# Editing a minibinder against TsaE

The target was the tRNA threonylcarbamoyladenosine biosynthesis protein TsaE from a Woeseiaceae bacterium.

Target sequence: MNIKLFLKNEQSTNLLGLIFTKILNSHKEGLVVSLKGEMGSGKTTLVRAIIKELGHVGSVPSPTYTLIEPYRISNKPIYHIDLYRIEEDLELEFIGWNDFEANSLIFIEWPERVHRVYKSSDIMIDFDLDIEGRKVKIKSMSSKGTSLIKNIESEIKLQKNIIIL

Starting binder sequence: MSEARIERLRRLYRDQLRGLRDMYVAAGSLEQEFLEEQFRRLASSALPISFDVAEAILERMENGEISAAEYAREIKAEFRRVYG

This is the structural model for those sequences.
């Protein structure tokens, strides 16, 4: 299943983050959400919006240099990961990749840098820069992902500020 | 493993430690407890305790004295020796 969207500006990206959060608040299992797109395409903006709306107080910096940013919100572990600086699979052994809790909510930017990471996603979000905004494709990669995307699509259809393509 | 790659991995590790430290300083006491666990997780997976010790083990792998798998085991063993 996939959904194609147009996001006019950062406010539209923040609204999409709110919709994601609404659905994710009731999701108790672990979930892997991967995000593809060029630098500055909106990946970090979307994840920041979700983490803040889930209840994080304080800054949500870009994980490009930290690689793995851990949060705990309402006893749920959340990891915001950026693989931009990773060049091969073996390097994951050196950055604390293993031992994530089974119920973790994991957001991965640049998943295509490591093939096994790309294959382990439940949801893939692909940001494509456009002159007037962003084209965004949300694709399910698992049955868990499909269930969540159906709920997200229903919420998006109630909005006038996010254009379904 | 080339000398350039080792230096890059060393920079990644330093940047991770710096980032976690900054988050730790800004956090309240409950979040600090969680971040301490994340520090332990990072240390158990890579350059765990001292760049000098990790560099010595890396040099042995680069010289063909140990495999990448042996390198990983020695790094984790060194962490356990120091931190229990």
């Amino acid at each position: 299943m996939n959904i194609k969207l147009f996001l006019k500006n950062e406010q539209s990206t923040n609204l999409l983050g709110l919709i994601f959060t609404k659905i994710l608040n009731s999701h108790k299992e672990g979930l892997v959400v991967s995000l593809k797109g060029e630098m500055g395409s909106g990946k970090t903006t979307l994840v920041r919006a979700i983490i803040k709306e889930l209840g994080h107080v304080g800054s949500v910096p870009s994980p490009t240099y930290t690689l793995i940013e851990p949060y705990r919100i309402s006893n749920k572990p959340i990891y915001h990961i950026d693989l931009y600086r990773i060049e091969e699979d073996l390097e994951l052994e050196f950055i604390g990749w293993n031992d994530f809790e089974a119920n973790s909510l994991i957001f991965i930017e640049w998943p295509e840098r490591v093939h096994r990471v790309y294959k382990s996603s439940d949801i893939m979000i692909d940001f494509d820069l456009d002159i007037e905004g962003r084209k965004v494709k949300i694709k399910s990669m698992s049955s868990k992902g499909t269930s969540l995307i159906k709920n997200i699509e229903s919420e998006i259809k109630l909005q006038k500020n996010i254009i379904i393509l | 493993m080339s000398e350039a790659r080792i230096e890059r991995l060393r920079r990644l590790y330093r940047d991770q430690l710096r980032g976690l430290r900054d988050m730790y300083v800004a956090a309240g006491s409950l979040e600090q407890e969680f971040l301490e666990e994340q520090f332990r997780r990072l240390a158990s997976s890579a350059l765990p305790i001292s760049f000098d010790v990790a560099e010595a083990i890396l040099e042995r792998m680069e010289n063909g004295e140990i495999s990448a798998a042996e390198y990983a085991r020695e790094i984790k063993a060194e962490f356990r020796r120091v931190y229990g």

All structures and binding outcomes here were predicted by computation, and none was measured in an assay.

## Candidate 1: R5Q

With R5Q, in helix 1 of the starting binder, computed binding went up. The arginine had formed a salt bridge with target E88, and glutamine made a hydrogen bond to the same residue, so a positive charge appeared unnecessary there. Binder S45 also gained packing against target F94. This candidate became the template, the design on which further edits were made.

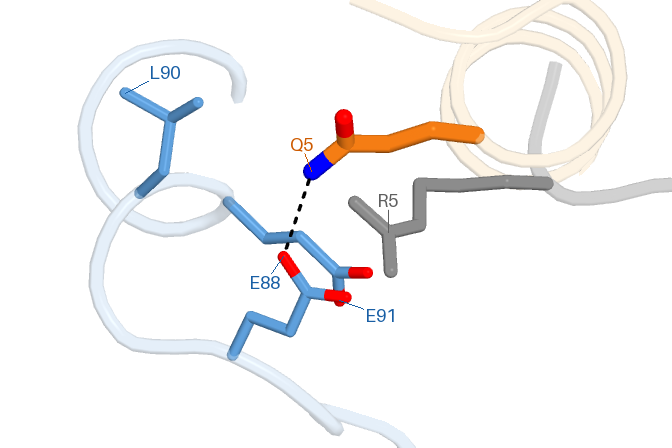
R5Q, with the old side chain in gray, the new one in orange, and target E88, L90 and E91 in blue. Each close-up shows one of several predicted models, with close polar atoms joined by dashes; the discussion ignores those that don't recur across predictions.

## Candidate 2: L9N

The helix 1 edit L9N gave a far poorer predicted binder. Leucine had rested against target E91 and F94, whereas asparagine kept only F94. Nearby, binder Q5 switched its hydrogen bond from target E88 to E91, and binder Q16 left target L67. A polar amide was probably a poor substitute for a hydrocarbon beside the aromatic ring. L9 stayed.

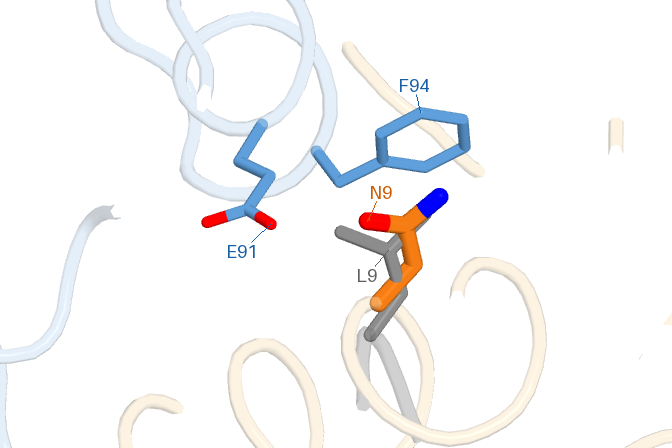
L9N beside target E91 and F94.

## Candidate 3: S45W

S45W, in helix 2, was predicted to destabilize the complex. Tryptophan kept the contact with target F94 and added I95, but gave up serine's hydrogen bond to the target G96 backbone. Binder Q16 also lost its bond to the target I95 backbone. The extra nonpolar surface apparently did not repay these losses, and serine was retained.

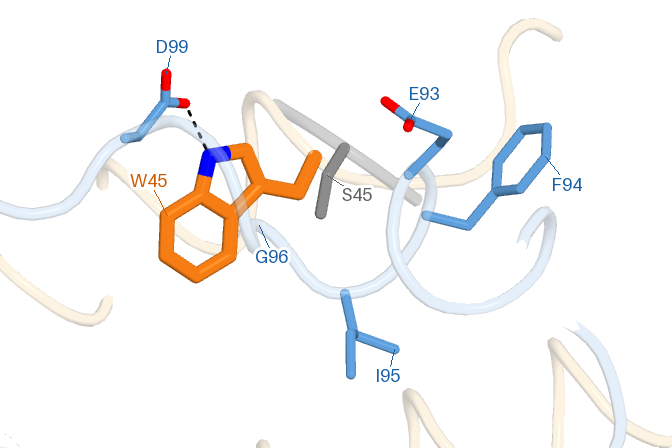
S45W with target E93, F94, I95, G96 and D99.

## Candidate 4: G19N/E37P

Combining G19N in helix 1 with E37P in helix 2 sent computed binding down. Glycine had only grazed target T66, while asparagine packed against it and hydrogen-bonded to target E69. Proline removed a negative charge near target E101 and made no lasting contact. Despite these apparent benefits, binder R8 and Q16 lost their bonds to the backbone of target R85 and I95, respectively. Proline may have distorted its helix, or asparagine may have crowded the interface. Neither edit was kept.

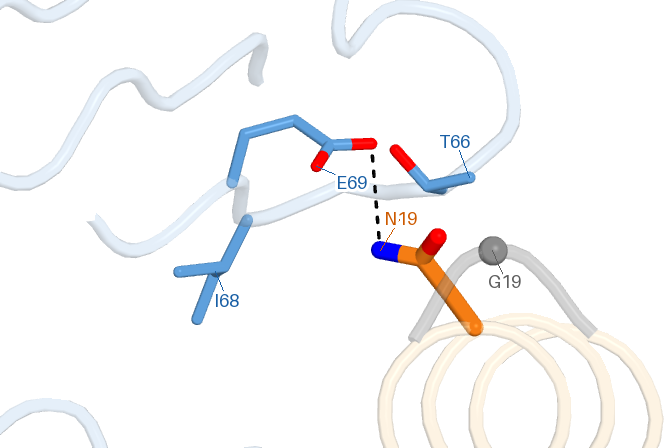
G19N near target T66, I68 and E69.

## Candidate 5: E31Q

The candidate carrying E31Q in helix 2 was predicted to bind better. Glutamate had made only marginal contact with target H56; glutamine hydrogen-bonded to the backbone of target R72. An amide can donate a hydrogen bond where a carboxylate cannot, which may have helped. Other contacts shifted too, including a new bond from binder Q38 to the target G96 backbone. E31Q joined the template.

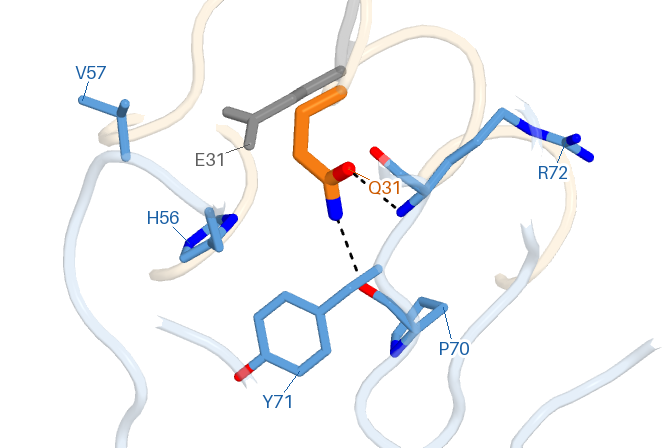
E31Q with target H56, V57, P70, Y71 and R72.

## Candidate 6: A26E/D52G

A26E/D52G was predicted to stabilize the complex. In helix 1, the longer glutamate reached a hydrogen bond with target S59, where alanine had lacked a partner. Binder loop position 52 had no stable target contact in either form, but nearby P48 and I49 now packed against target F94, perhaps because glycine let the loop relax. The gain could not be assigned to either edit alone, and both were carried forward.

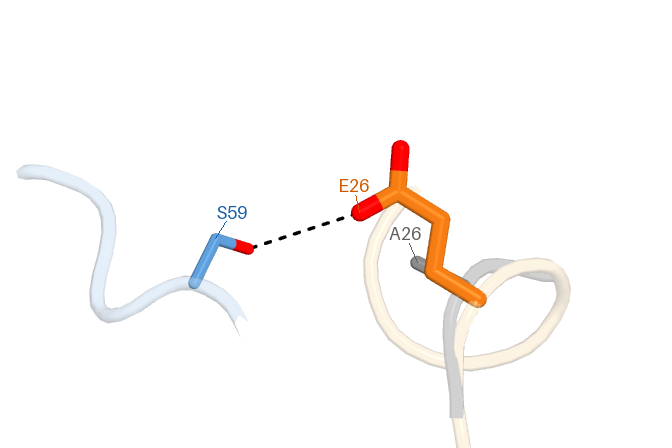
A26E and target S59.

## Candidate 7: E37Y/Q38L

Computed binding fell steeply with E37Y/Q38L in helix 2, and the binder could not be placed reliably on the target. In the template, Q38 had lain against target I68 and P70 while hydrogen-bonding to the G96 backbone. Leucine's side chain cannot make that bond, a plausible cause, although a bulky tyrosine replacing the glutamate near target E101 may also have interfered. The template was unchanged.

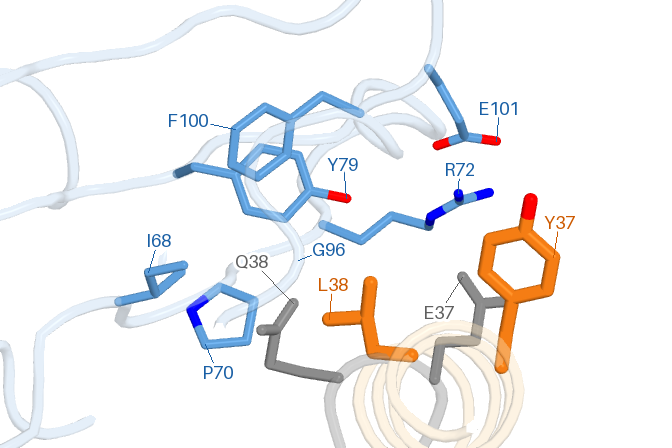
E37Y/Q38L with target residues including I68, P70, Y79, G96 and E101.

## Candidate 8: Q16W/G19L

Q16W/G19L, in helix 1, was predicted to bind far worse. No dependable complex emerged, leaving only the old contacts to interpret. Binder Q16 had fitted against target T66, L67 and I95, bonding to the backbones of T66 and I95, while binder G19 skimmed target T66. Enlarging both residues probably overfilled this space while removing the bridging amide. The pair was dropped.

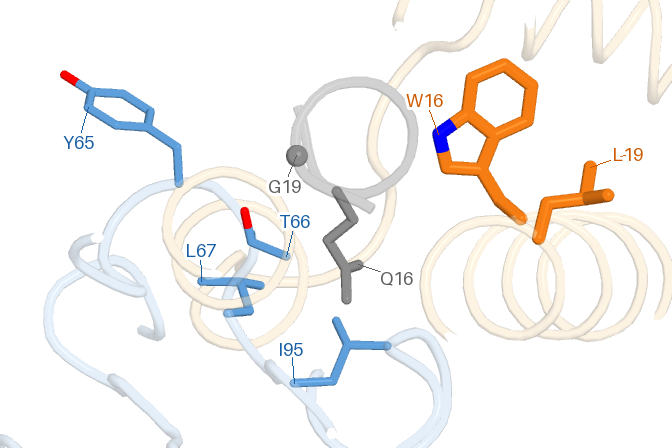
Q16W/G19L laid onto the template's pose, with target Y65, T66, L67 and I95.

## Candidate 9: R14E/F34M

R14E/F34M left computed binding about level. Position 14 in helix 1 had no persistent target contact with either charge. In helix 2, methionine covered the same target residues as phenylalanine (P70, Y71, R72, P77 and Y79), suggesting that hydrophobic bulk mattered more than aromaticity. Binder E26 and Q31 lost their hydrogen bonds, perhaps offset by new packing such as binder M23 against target P61. The template kept R14 and F34.

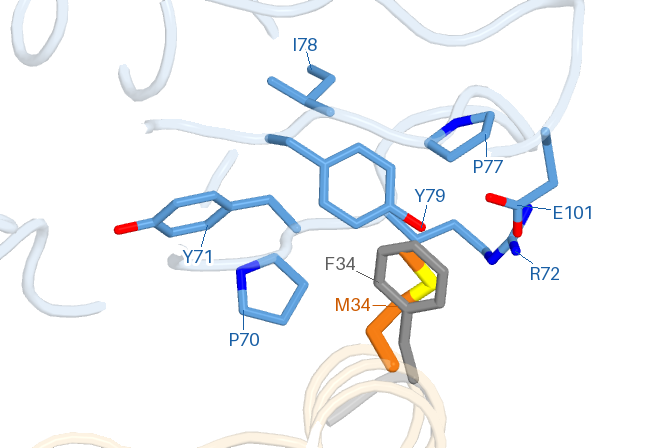
F34M among target residues including P70, Y71, R72, P77 and Y79.

## Candidate 10: E37L/R41S

The helix 2 pair E37L/R41S was roughly equal to the template by the score. Arginine had hydrogen-bonded to target Y79 and the N98 backbone and leaned on G96 and F100. Serine instead bonded to target N98 and the G96 backbone. Leucine found no regular partner but removed the like charge near target E101. Either both edits were tolerated or their effects cancelled, and neither was adopted.

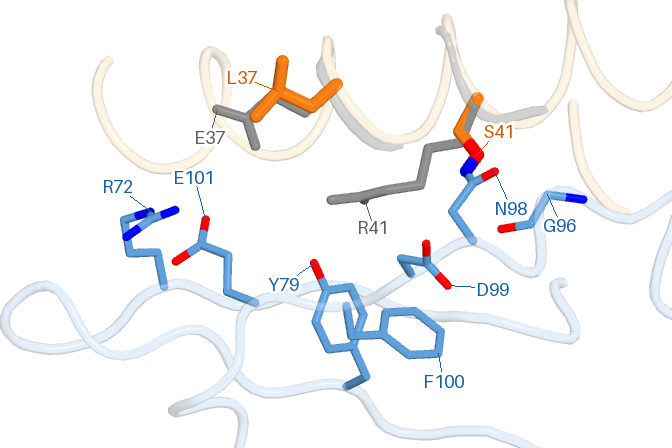
E37L/R41S with target residues including Y79, G96, N98, F100 and E101.

## Candidate 11: M61F/K76L

M61F in helix 3 and K76L in helix 4 together produced a better predicted binder. Neither position engaged the target steadily before or after, and binder S45 lost a hydrogen bond to the target F94 backbone, so the contacts did not explain the gain. Improved packing within the binder was one possibility. Both edits entered the template.

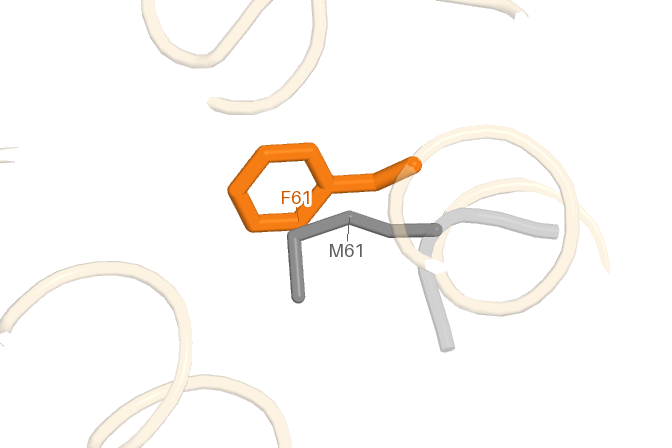
M61F, with no target residue close enough to be drawn.

## Candidate 12: D15Q/R41Y

D15Q/R41Y was predicted to destabilize the complex severely. In helix 1, glutamine gained a bond to the target Y65 backbone and contact with L67, but lost aspartate's salt bridge to target R85. In helix 2, tyrosine merely packed against target N98, giving up arginine's hydrogen bonds and its salt bridge to target E101. Since R41 had been replaceable by serine alongside E37L, its absence alone seemed an incomplete explanation. The rigid ring, the lost D15 charge or an uncompensated binder E37 could each have contributed. Both edits were discarded.

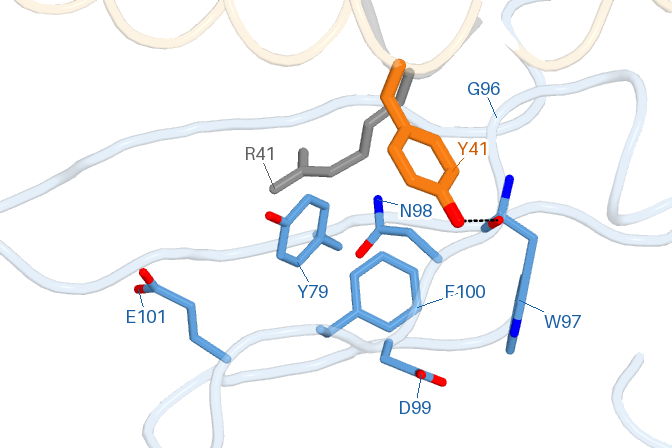
R41Y with target residues including Y79, G96, N98, F100 and E101.

## Candidate 13: L35R/L42H

With L35R/L42H in helix 2, the candidate was far inferior by the score, and its binding geometry was uncertain. Binder L35 had covered target P70, and binder L42 had covered target I95. Charged or polar replacements probably suited these nonpolar partners poorly, though their separate effects were unknown. Both leucines remained.

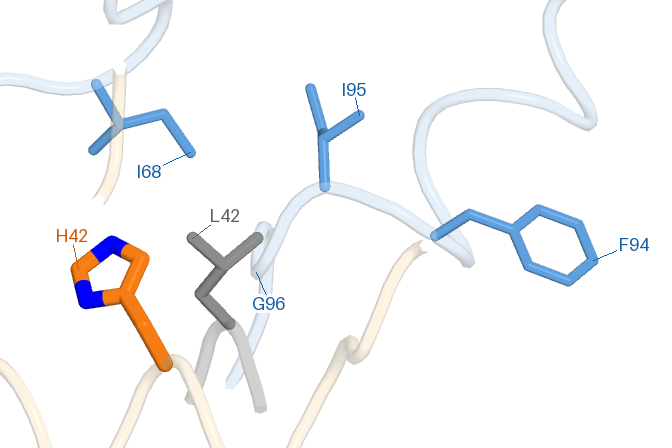
L42H laid onto the template's pose, with target I68, F94, I95 and G96.

## Candidate 14: L20D/Q31A

A much poorer predicted binder resulted from L20D/Q31A, with no trustworthy placement on the target. L20 in helix 1 had sat against target T66 and P70, where burying an aspartate would likely be costly. In helix 2, alanine could not reproduce the Q31 bond to the target R72 backbone. Candidate 9 had lost that bond without net harm, which pointed toward L20D without isolating it. The template stood.

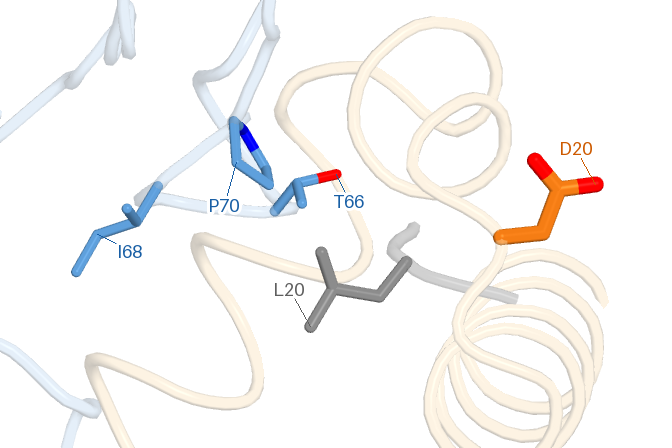
L20D laid onto the template's pose, with target T66, I68 and P70.

## Candidate 15: R8E

After R8E in helix 1, computed binding went down sharply, and no reliable bound arrangement was found. Arginine had formed salt bridges with target E87 and E91 and a hydrogen bond to the R85 backbone. Reversing its charge most likely turned attraction to this acidic patch into repulsion. R8 was kept.

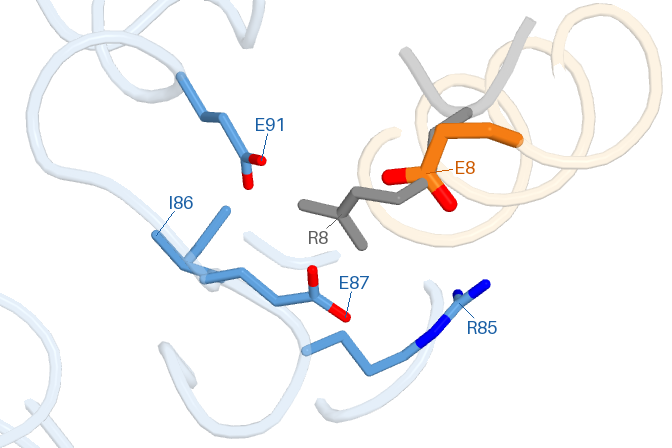
R8E laid onto the template's pose, with target R85, I86, E87 and E91.

## Final design: R5Q/A26E/E31Q/D52G/M61F/K76L

Candidate 11 was the best overall. It was predicted to bind far better than the starting design, and its interface was modelled with confidence.

Final binder sequence: MSEAQIERLRRLYRDQLRGLRDMYVEAGSLQQEFLEEQFRRLASSALPISFGVAEAILERFENGEISAAEYAREILAEFRRVYG

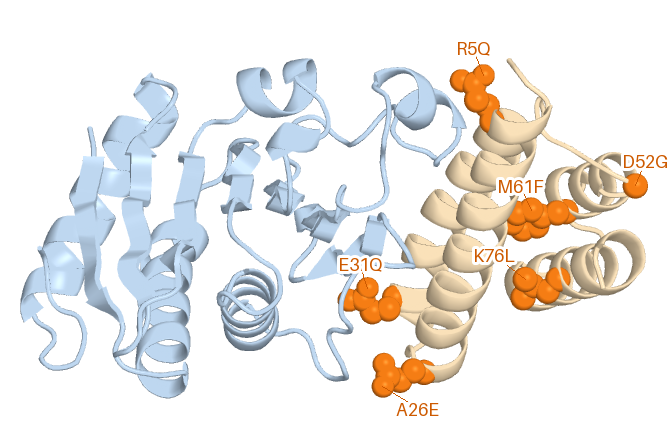
The whole final complex, with the target in pale blue, the binder in pale orange and side chains that differ from the start as orange spheres.

## What TsaE wants from a binder

The predictions favored hydrophobic side chains over the target's nonpolar surface: binder L9 on target F94, binder L20 and L35 on target P70, and binder L42 on target I95. Only L9 was tested alone. At binder position 34, phenylalanine or methionine appeared to serve.

They also favored a positive residue at binder position 8, facing target E87 and E91, and a small hydrogen-bonding residue at 45. Paired edits suggested keeping binder Q16 and Q38 for their bonds to the target backbone, and binder D15 opposite target R85. Glutamine was preferred at binder positions 5 and 31, while A26E/D52G and M61F/K76L each raised computed binding as a pair.

The clearest things to avoid in the binder, by these predictions, were a negative charge at 8, a polar residue at 9 and a bulky ring at 45. With less certainty, because the edits came in pairs, they also disfavored polar or charged replacements for L20, L35 and L42, extra bulk at 16 and 19, proline at 37, and tyrosine at 37 or 41.